Q: The target is UPF0235 protein GH150_05605: MRVKVRVQPKAAREEVMEQLDGTLKVKTTAPPVKGAANRACIELLAKHFGVKRSNVRIIAGHTSRDKIVEVIGTNQV

The starting antibody, numbered sequentially along each chain, is: VH: EVQLQQSGAELVRAGSSVKMSCKASGYTSEWSTINWVKQRPGQGLEWIGYINTDSGKTKYNEKFKGKTTLTVDKSSSTAYMQLRSLTSEDSAVYFCARVDSLDDDFGLDYWGQGTTLTVSS VL: DIQMTQTTSSLSASLGDRVTISCRASQDIDNYLNWYQQKPDGTVSLLIYYASTLQSGVPSRFSGSGSGTDYSLTISNLEQEDIATYFCQQSEDLPGTFGGGTKLEIK

Modelled complex:
Amino acid sequence: MRVKVRVQPKAAREEVMEQLDGTLKVKTTAPPVKGAANRACIELLAKHFGVKRSNVRIIAGHTSRDKIVEVIGTNQV
Amino acid sequence: EVQLQQSGAELVRAGSSVKMSCKASGYTSEWSTINWVKQRPGQGLEWIGYINTDSGKTKYNEKFKGKTTLTVDKSSSTAYMQLRSLTSEDSAVYFCARVDSLDDDFGLDYWGQGTTLTVSS
Amino acid sequence: DIQMTQTTSSLSASLGDRVTISCRASQDIDNYLNWYQQKPDGTVSLLIYYASTLQSGVPSRFSGSGSGTDYSLTISNLEQEDIATYFCQQSEDLPGTFGGGTKLEIK
Repeated sequence: MRVKVRVQPKAAREEVMEQLDGTLKVKTTAPPVKGAANRACIELLAKHFGVKRSNVRIIAGHTSRDKIVEVIGTNQV
Repeated sequence: EVQLQQSGAELVRAGSSVKMSCKASGYTSEWSTINWVKQRPGQGLEWIGYINTDSGKTKYNEKFKGKTTLTVDKSSSTAYMQLRSLTSEDSAVYFCARVDSLDDDFGLDYWGQGTTLTVSS
Repeated sequence: DIQMTQTTSSLSASLGDRVTISCRASQDIDNYLNWYQQKPDGTVSLLIYYASTLQSGVPSRFSGSGSGTDYSLTISNLEQEDIATYFCQQSEDLPGTFGGGTKLEIK
């Protein structure tokens, strides 16, 4: 499954929000350094989908706040 | 041009179910969702849920989870909403509306004309 | 759920007037705020998305402003066709809640 993600670094708290088109807004306390924000994004999305971190992969937008993420091993309906 | 054509008005008995349709024409992407909105007479708008027209993924407002089932037929580009166990509280106009985030569109940019549902006792 | 409040339920104004419709969110919605117009015949259309971006084909007399929890729709040079009910909606987080609407009438 693929999902659009928008990352907001340096947020006051960590949370995942969902928009009308299914885009996930990921708020993280991590600094706006790409590696840190990307790792926090993967952790939060893994928790959100109830999957292992290894099943969450950023496939586009590694250096952008706007990402495409692949989530593997879920049979979501 | 994107257009959403909804099925006609329905008059149904309390306790029954109804299934209404929303046929989309024009360009869509894998990120397109059809959202459903309820409007009771003289009242505001209430978001029911969405369905992604490519994957069939659904999300529901918790208030409607036991009431509503959203489905899509990709071959006809038609989304469906089924309402079950109808009561007078379900009498309303129901809209379908699209969002497609390919160009960072954040709002429901195309709306159907609405389907009026009247539930009789 | 994020609550959206439009404190003015109806508004009466004259042709050519400038009117402002307010919308308040129960929490910061980061400009994910949309405005819709519902004409008397029931048709609904998007006017403004992301707080201030005008939808294609919408007259420039419509504008949106605000941030955080407080947002406004402004209509300048009010025309007869602007008789409608105006709804705000937040799209920050599901469910995408609407304000109660503001009905605009022309005297």

A: All structures here, and all verdicts on binding, are computed rather than measured.

Q: The first design combines heavy-chain T33I and S101I with light-chain D30N. T33 hydrogen-bonds to the target's L20 backbone and touches D21, S101 hydrogen-bonds to target K4 and D21, and D30 forms a salt bridge with target K25. How does it bind compared with the start?

A: It is predicted to bind far more weakly, with no reliable pose. Losing those polar contacts together may be too much, but no single swap can be blamed.

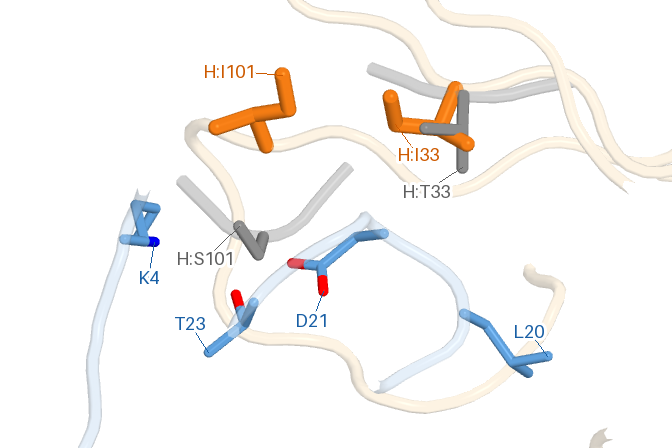
Heavy-chain T33I and S101I laid onto the starting pose near target K4, L20 and D21, with old side chains gray, new ones orange and target residues blue. The close-ups each come from a single predicted structure, whose polar contacts are dashed; the description keeps to bonds found in a majority of the models.

Q: Light-chain D93 touches target M17 and hydrogen-bonds to the E18 backbone. Would D93K hurt the grip?

A: Yes, it should weaken binding. The lysine keeps M17 and pairs with target E15, but heavy-chain T33 and Y50 lose contact with target L20. In this setting, the new salt bridge apparently cannot offset the disturbance.

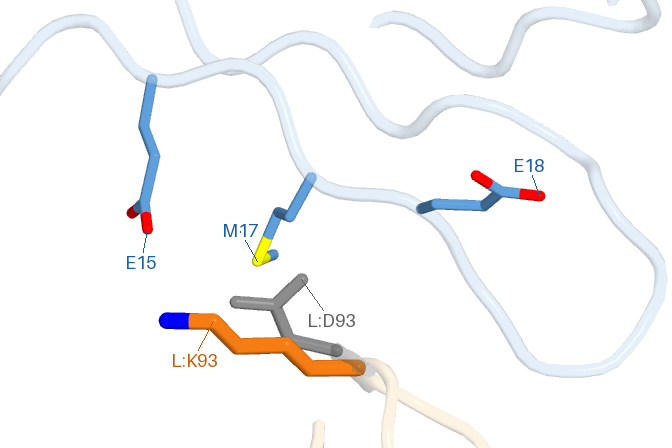
Light-chain D93K with target E15, M17 and E18.

Q: Light-chain L94 lies against target E18, Q19 and L20, with a backbone-to-backbone hydrogen bond to E18. What does L94F do?

A: It greatly loosens the predicted interaction, leaving no dependable pose. A bulky ring probably cannot fit where the backbones meet so closely.

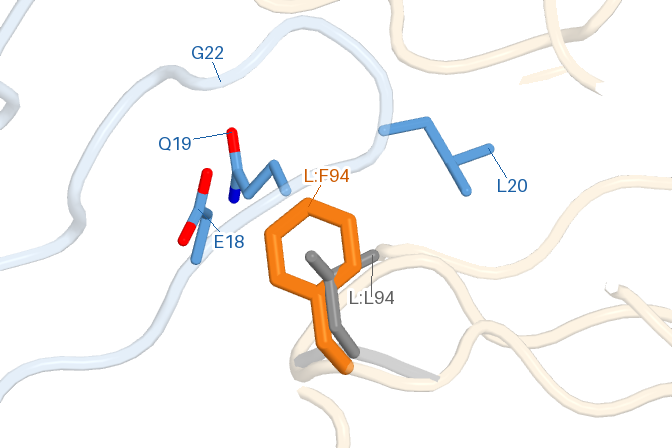
Light-chain L94F laid onto the starting pose beside target E18, Q19 and L20.

Q: Heavy-chain T58 has no steady target contact, while S101 hydrogen-bonds to target K4 and D21. With T58N and S101R, does the binder hold on differently?

A: Not really; the predicted hold is about the same, so the start remains the current lead. N58 makes no lasting contact, R101 keeps the backbone bond to K4, and heavy-chain D104 pairs with target R6. The serine's side-chain bonds seem replaceable.

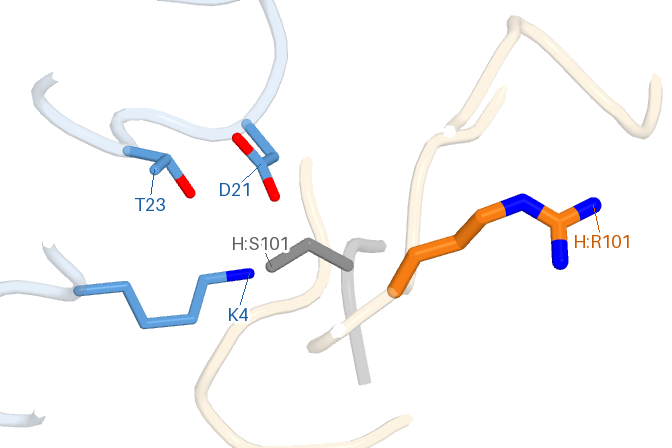
Heavy-chain S101R with target K4 and D21.

Q: Heavy-chain L102 only grazes target K4, and F106 grazes target R6, Q19 and L20. How does a design with L102Q and F106Y compare?

A: It is predicted to bind more tightly and becomes the current lead. Q102 still only brushes K4, while Y106 hydrogen-bonds to R6. The added hydroxyl may help, though neither swap is tested alone.

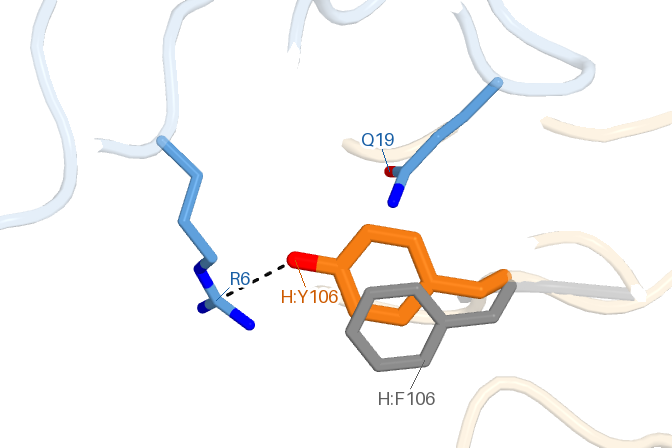
Heavy-chain F106Y with target R6 and Q19.

Q: In the light chain, Y32 contacts target R6, Q19 and K25, E92 touches target M17 and pairs with K25 and K27, and L94 lines target E18 through L20. Would Y32I, E92D and L94G together hurt?

A: Yes, predicted binding falls sharply, and no trustworthy pose emerges. All these side chains shrink, plausibly stripping away much of the light chain's contact surface.

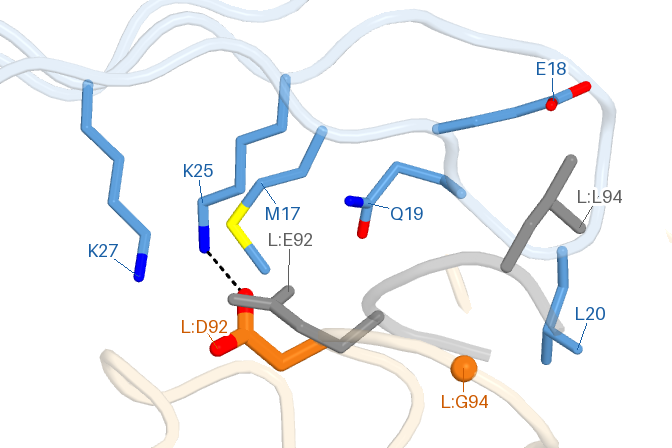
Light-chain E92D and L94G with target M17, E18, L20, K25 and K27.

Q: Heavy-chain K57 forms a salt bridge with target E18 and touches V77. What does K57Y do to the interaction?

A: It tightens it in the prediction, and this design becomes the current lead. The tyrosine settles against target M1, F49 and Q76. An aromatic ring likely suits this partly hydrophobic patch well enough to outweigh the lost salt bridge and some lost light-chain contacts with target K25 and K27.

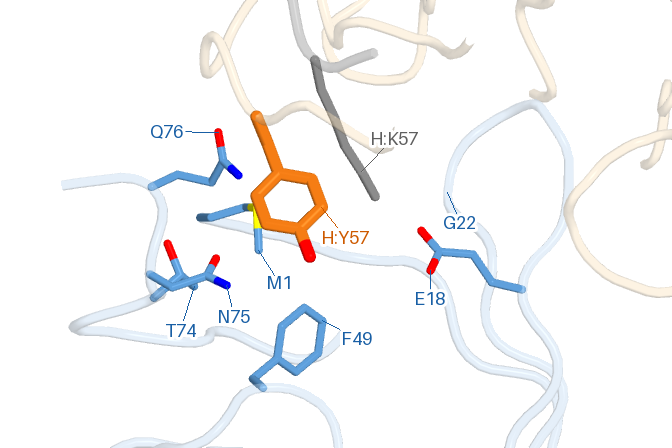
Heavy-chain K57Y with target M1, E18, F49 and Q76.

Q: Heavy-chain W31 rests on target R2, V3, K4 and I68, while S32 has no steady contact. Do W31F and S32T change the hold?

A: The computed hold is much as before, so the current lead stays. F31 covers the same residues, T32 stays uninvolved, and heavy-chain E30 now touches target R2. A smaller aromatic ring seems sufficient here.

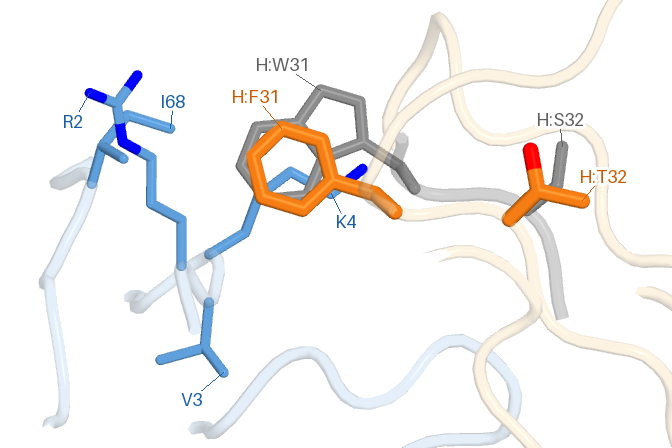
Heavy-chain W31F and S32T with target R2, V3, K4 and I68.

Q: Heavy-chain L108 touches target L20, and light-chain D93 contacts target M17 and E18. How does L108F with D93K bind relative to the current lead?

A: Far more weakly, by prediction, with no reliable pose. D93K alone cost less in an earlier background, so phenylalanine may add crowding around L20.

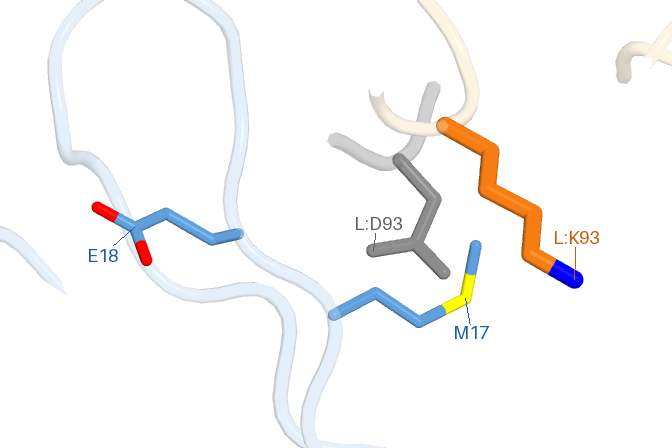
Light-chain D93K with target M17 and E18.

Q: Light-chain Q89 just brushes target L20. Would Q89I hurt the grip?

A: Yes, binding is expected to weaken. Isoleucine also only brushes L20, and heavy-chain Y57 loses contact with target F49. The local contacts do not explain the drop.

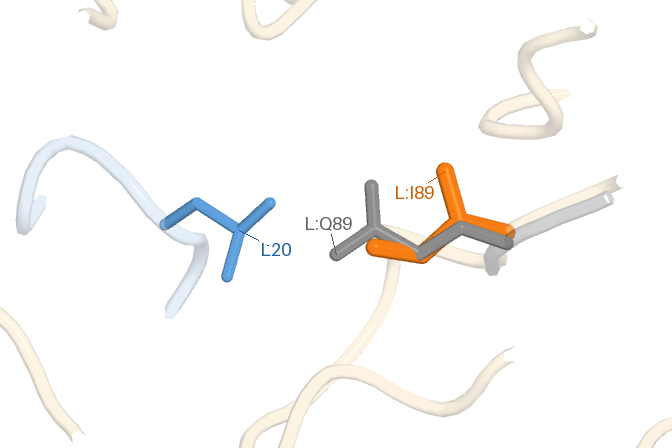
Light-chain Q89I with target L20.

Q: Heavy-chain S101 hydrogen-bonds to target K4 and D21, and L108 touches target L20. What do S101A and L108F do?

A: They loosen the modelled interaction greatly. A101 touches K4 and D21 without hydrogen bonds. F108 still meets L20, but heavy-chain V99 no longer does. Lost polar contacts, crowding or both could be responsible.

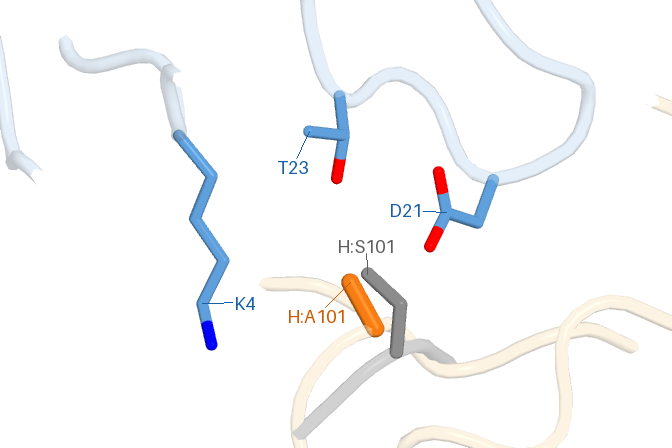
Heavy-chain S101A with target K4 and D21.

Q: Heavy-chain Y106 now only grazes target R6 and L20, and light-chain D30 pairs with target K25. If we swap in Y106G and D30N, is the hold any different?

A: Not really; it is predicted to be about the same, and the current lead stays. G106 just brushes L20, N30 loses the salt bridge, and light-chain Y32 loses its bond to R6. Neither the ring at 106 nor the charge at 30 appears essential by now.

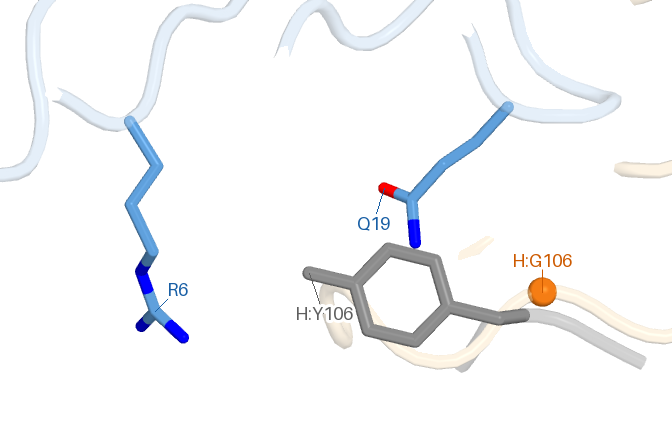
Heavy-chain Y106G with target R6 and Q19.

Q: Heavy-chain Y57 lies against target M1, F49 and Q76, while light-chain E92 touches target M17 and pairs with K25. How does Y57L with E92S compare?

A: It is predicted to bind more weakly. L57 reaches only Q76, and S92 merely skims target M17 through Q19. Reduced packing and the missing salt bridge may both contribute.

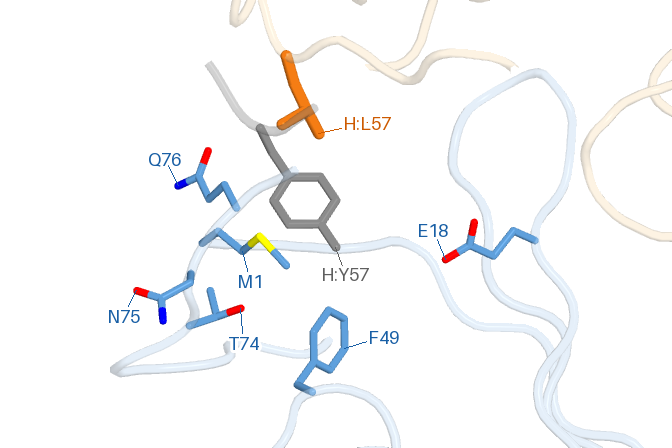
Heavy-chain Y57L with target M1, F49 and Q76.

Q: In the heavy chain, W31 covers target R2 through K4 and I68, N52 has no steady contact, and S101 bonds to target K4 and D21. Would W31F, N52L and S101A hurt?

A: Yes, the expected loss is large. F31 keeps its contacts, L52 grazes target M1 and D21, and A101 retains the backbone bond to K4 but no side-chain bonds. Heavy-chain Y50 also stops packing against target E18. Since W31F was tolerated earlier, suspicion falls on the other swaps, which put nonpolar groups near charged D21.

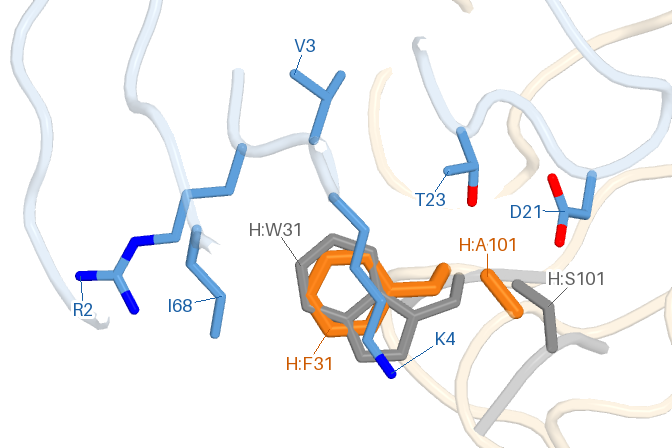
Heavy-chain W31F and S101A with target R2, K4, D21 and I68.

Q: Heavy-chain S55 grazes target M1, heavy-chain Y57 meets target M1, F49 and Q76, and light-chain L94 lines target E18 through L20. What do S55D, Y57W and L94F do?

A: They loosen the predicted interaction drastically, leaving no credible pose. L94F did that alone, so this says little about the heavy-chain swaps.

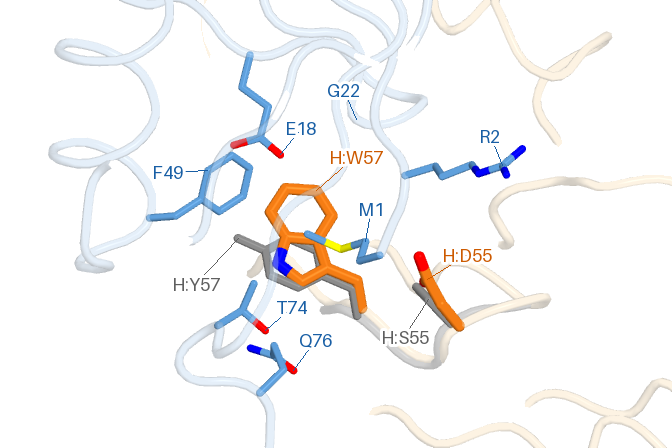
Heavy-chain S55D and Y57W laid onto the current lead's pose near target M1, F49 and Q76.

Q: Heavy-chain Y50 hydrogen-bonds to target E18 and touches L20 and G22. Light-chain Y32 contacts target R6 and Q19, and light-chain D93 contacts target M17 and E18. With Y50Q, Y32R and D93K, does the hold change?

A: Yes, it is predicted to hold on better, making this the current lead. Q50 hydrogen-bonds to the target's L20 backbone, as heavy-chain T33 lets go. Light-chain S91 also bonds to that backbone, and E92 to target Q19. R32 sits near the like-charged R6 and K25, while K93 makes only glancing contact. A better fit around L20 may explain the gain, but it belongs to the combination, especially as D93K alone was unfavorable.

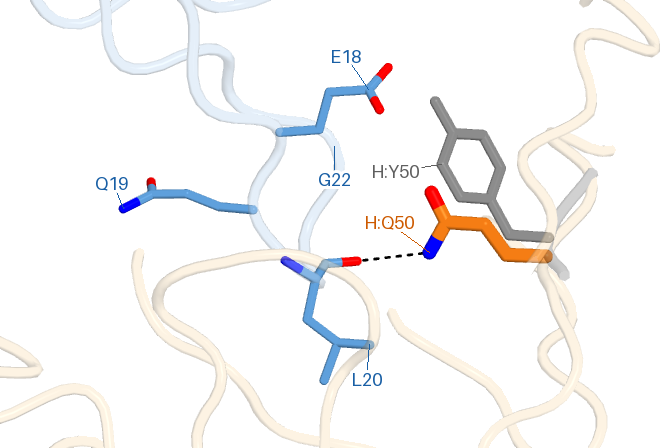
Heavy-chain Y50Q with target E18, Q19, L20 and G22.

Q: Which design is best overall?

A: This last one, carrying heavy-chain Y50Q, K57Y, L102Q and F106Y with light-chain Y32R and D93K. It is predicted to bind far better than the start, with moderate confidence in its interface.

Its sequence is: VH: EVQLQQSGAELVRAGSSVKMSCKASGYTSEWSTINWVKQRPGQGLEWIGQINTDSGYTKYNEKFKGKTTLTVDKSSSTAYMQLRSLTSEDSAVYFCARVDSQDDDYGLDYWGQGTTLTVSS VL: DIQMTQTTSSLSASLGDRVTISCRASQDIDNRLNWYQQKPDGTVSLLIYYASTLQSGVPSRFSGSGSGTDYSLTISNLEQEDIATYFCQQSEKLPGTFGGGTKLEIK

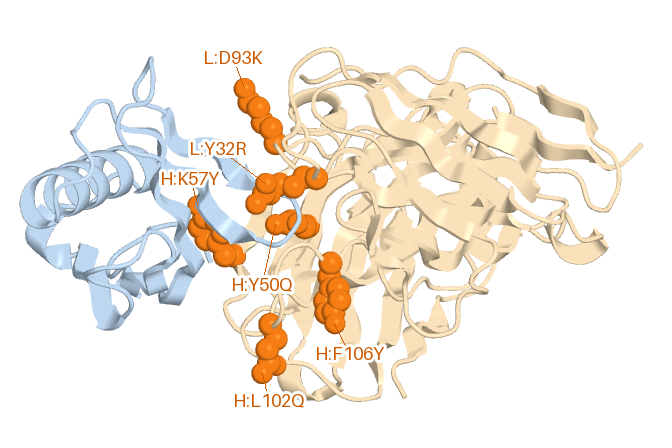
The final complex, with the target pale blue, the binder pale orange and side chains that differ from the start as orange spheres.

Q: What does this target want from a binder?

A: The predictions favor a snug fit around target L20, with hydrophobic packing from heavy-chain W47 and V99 and light-chain L94. Hydrogen bonds from heavy-chain Q50 and light-chain S91 and L94 secure the target backbone at L20 and E18.

They also favor aromatic side chains on the flanks: tyrosine at heavy-chain 57 against target M1, F49 and Q76, and tryptophan or phenylalanine at heavy-chain 31 over target R2 through K4 and I68. Heavy-chain 101 seems to prefer a polar residue, serine or arginine, with its backbone bonded to target K4. Heavy-chain K59 and light-chain E92 supply charges complementary to target E18 and K25, although a salt bridge does not always pay.

The clearest swaps to avoid are light-chain L94F and Q89I, each unfavorable alone, while light-chain D93K seems to depend on its companions. Phenylalanine at heavy-chain 108 and nonpolar residues at heavy-chain 101 also look risky, though they appear only alongside other swaps.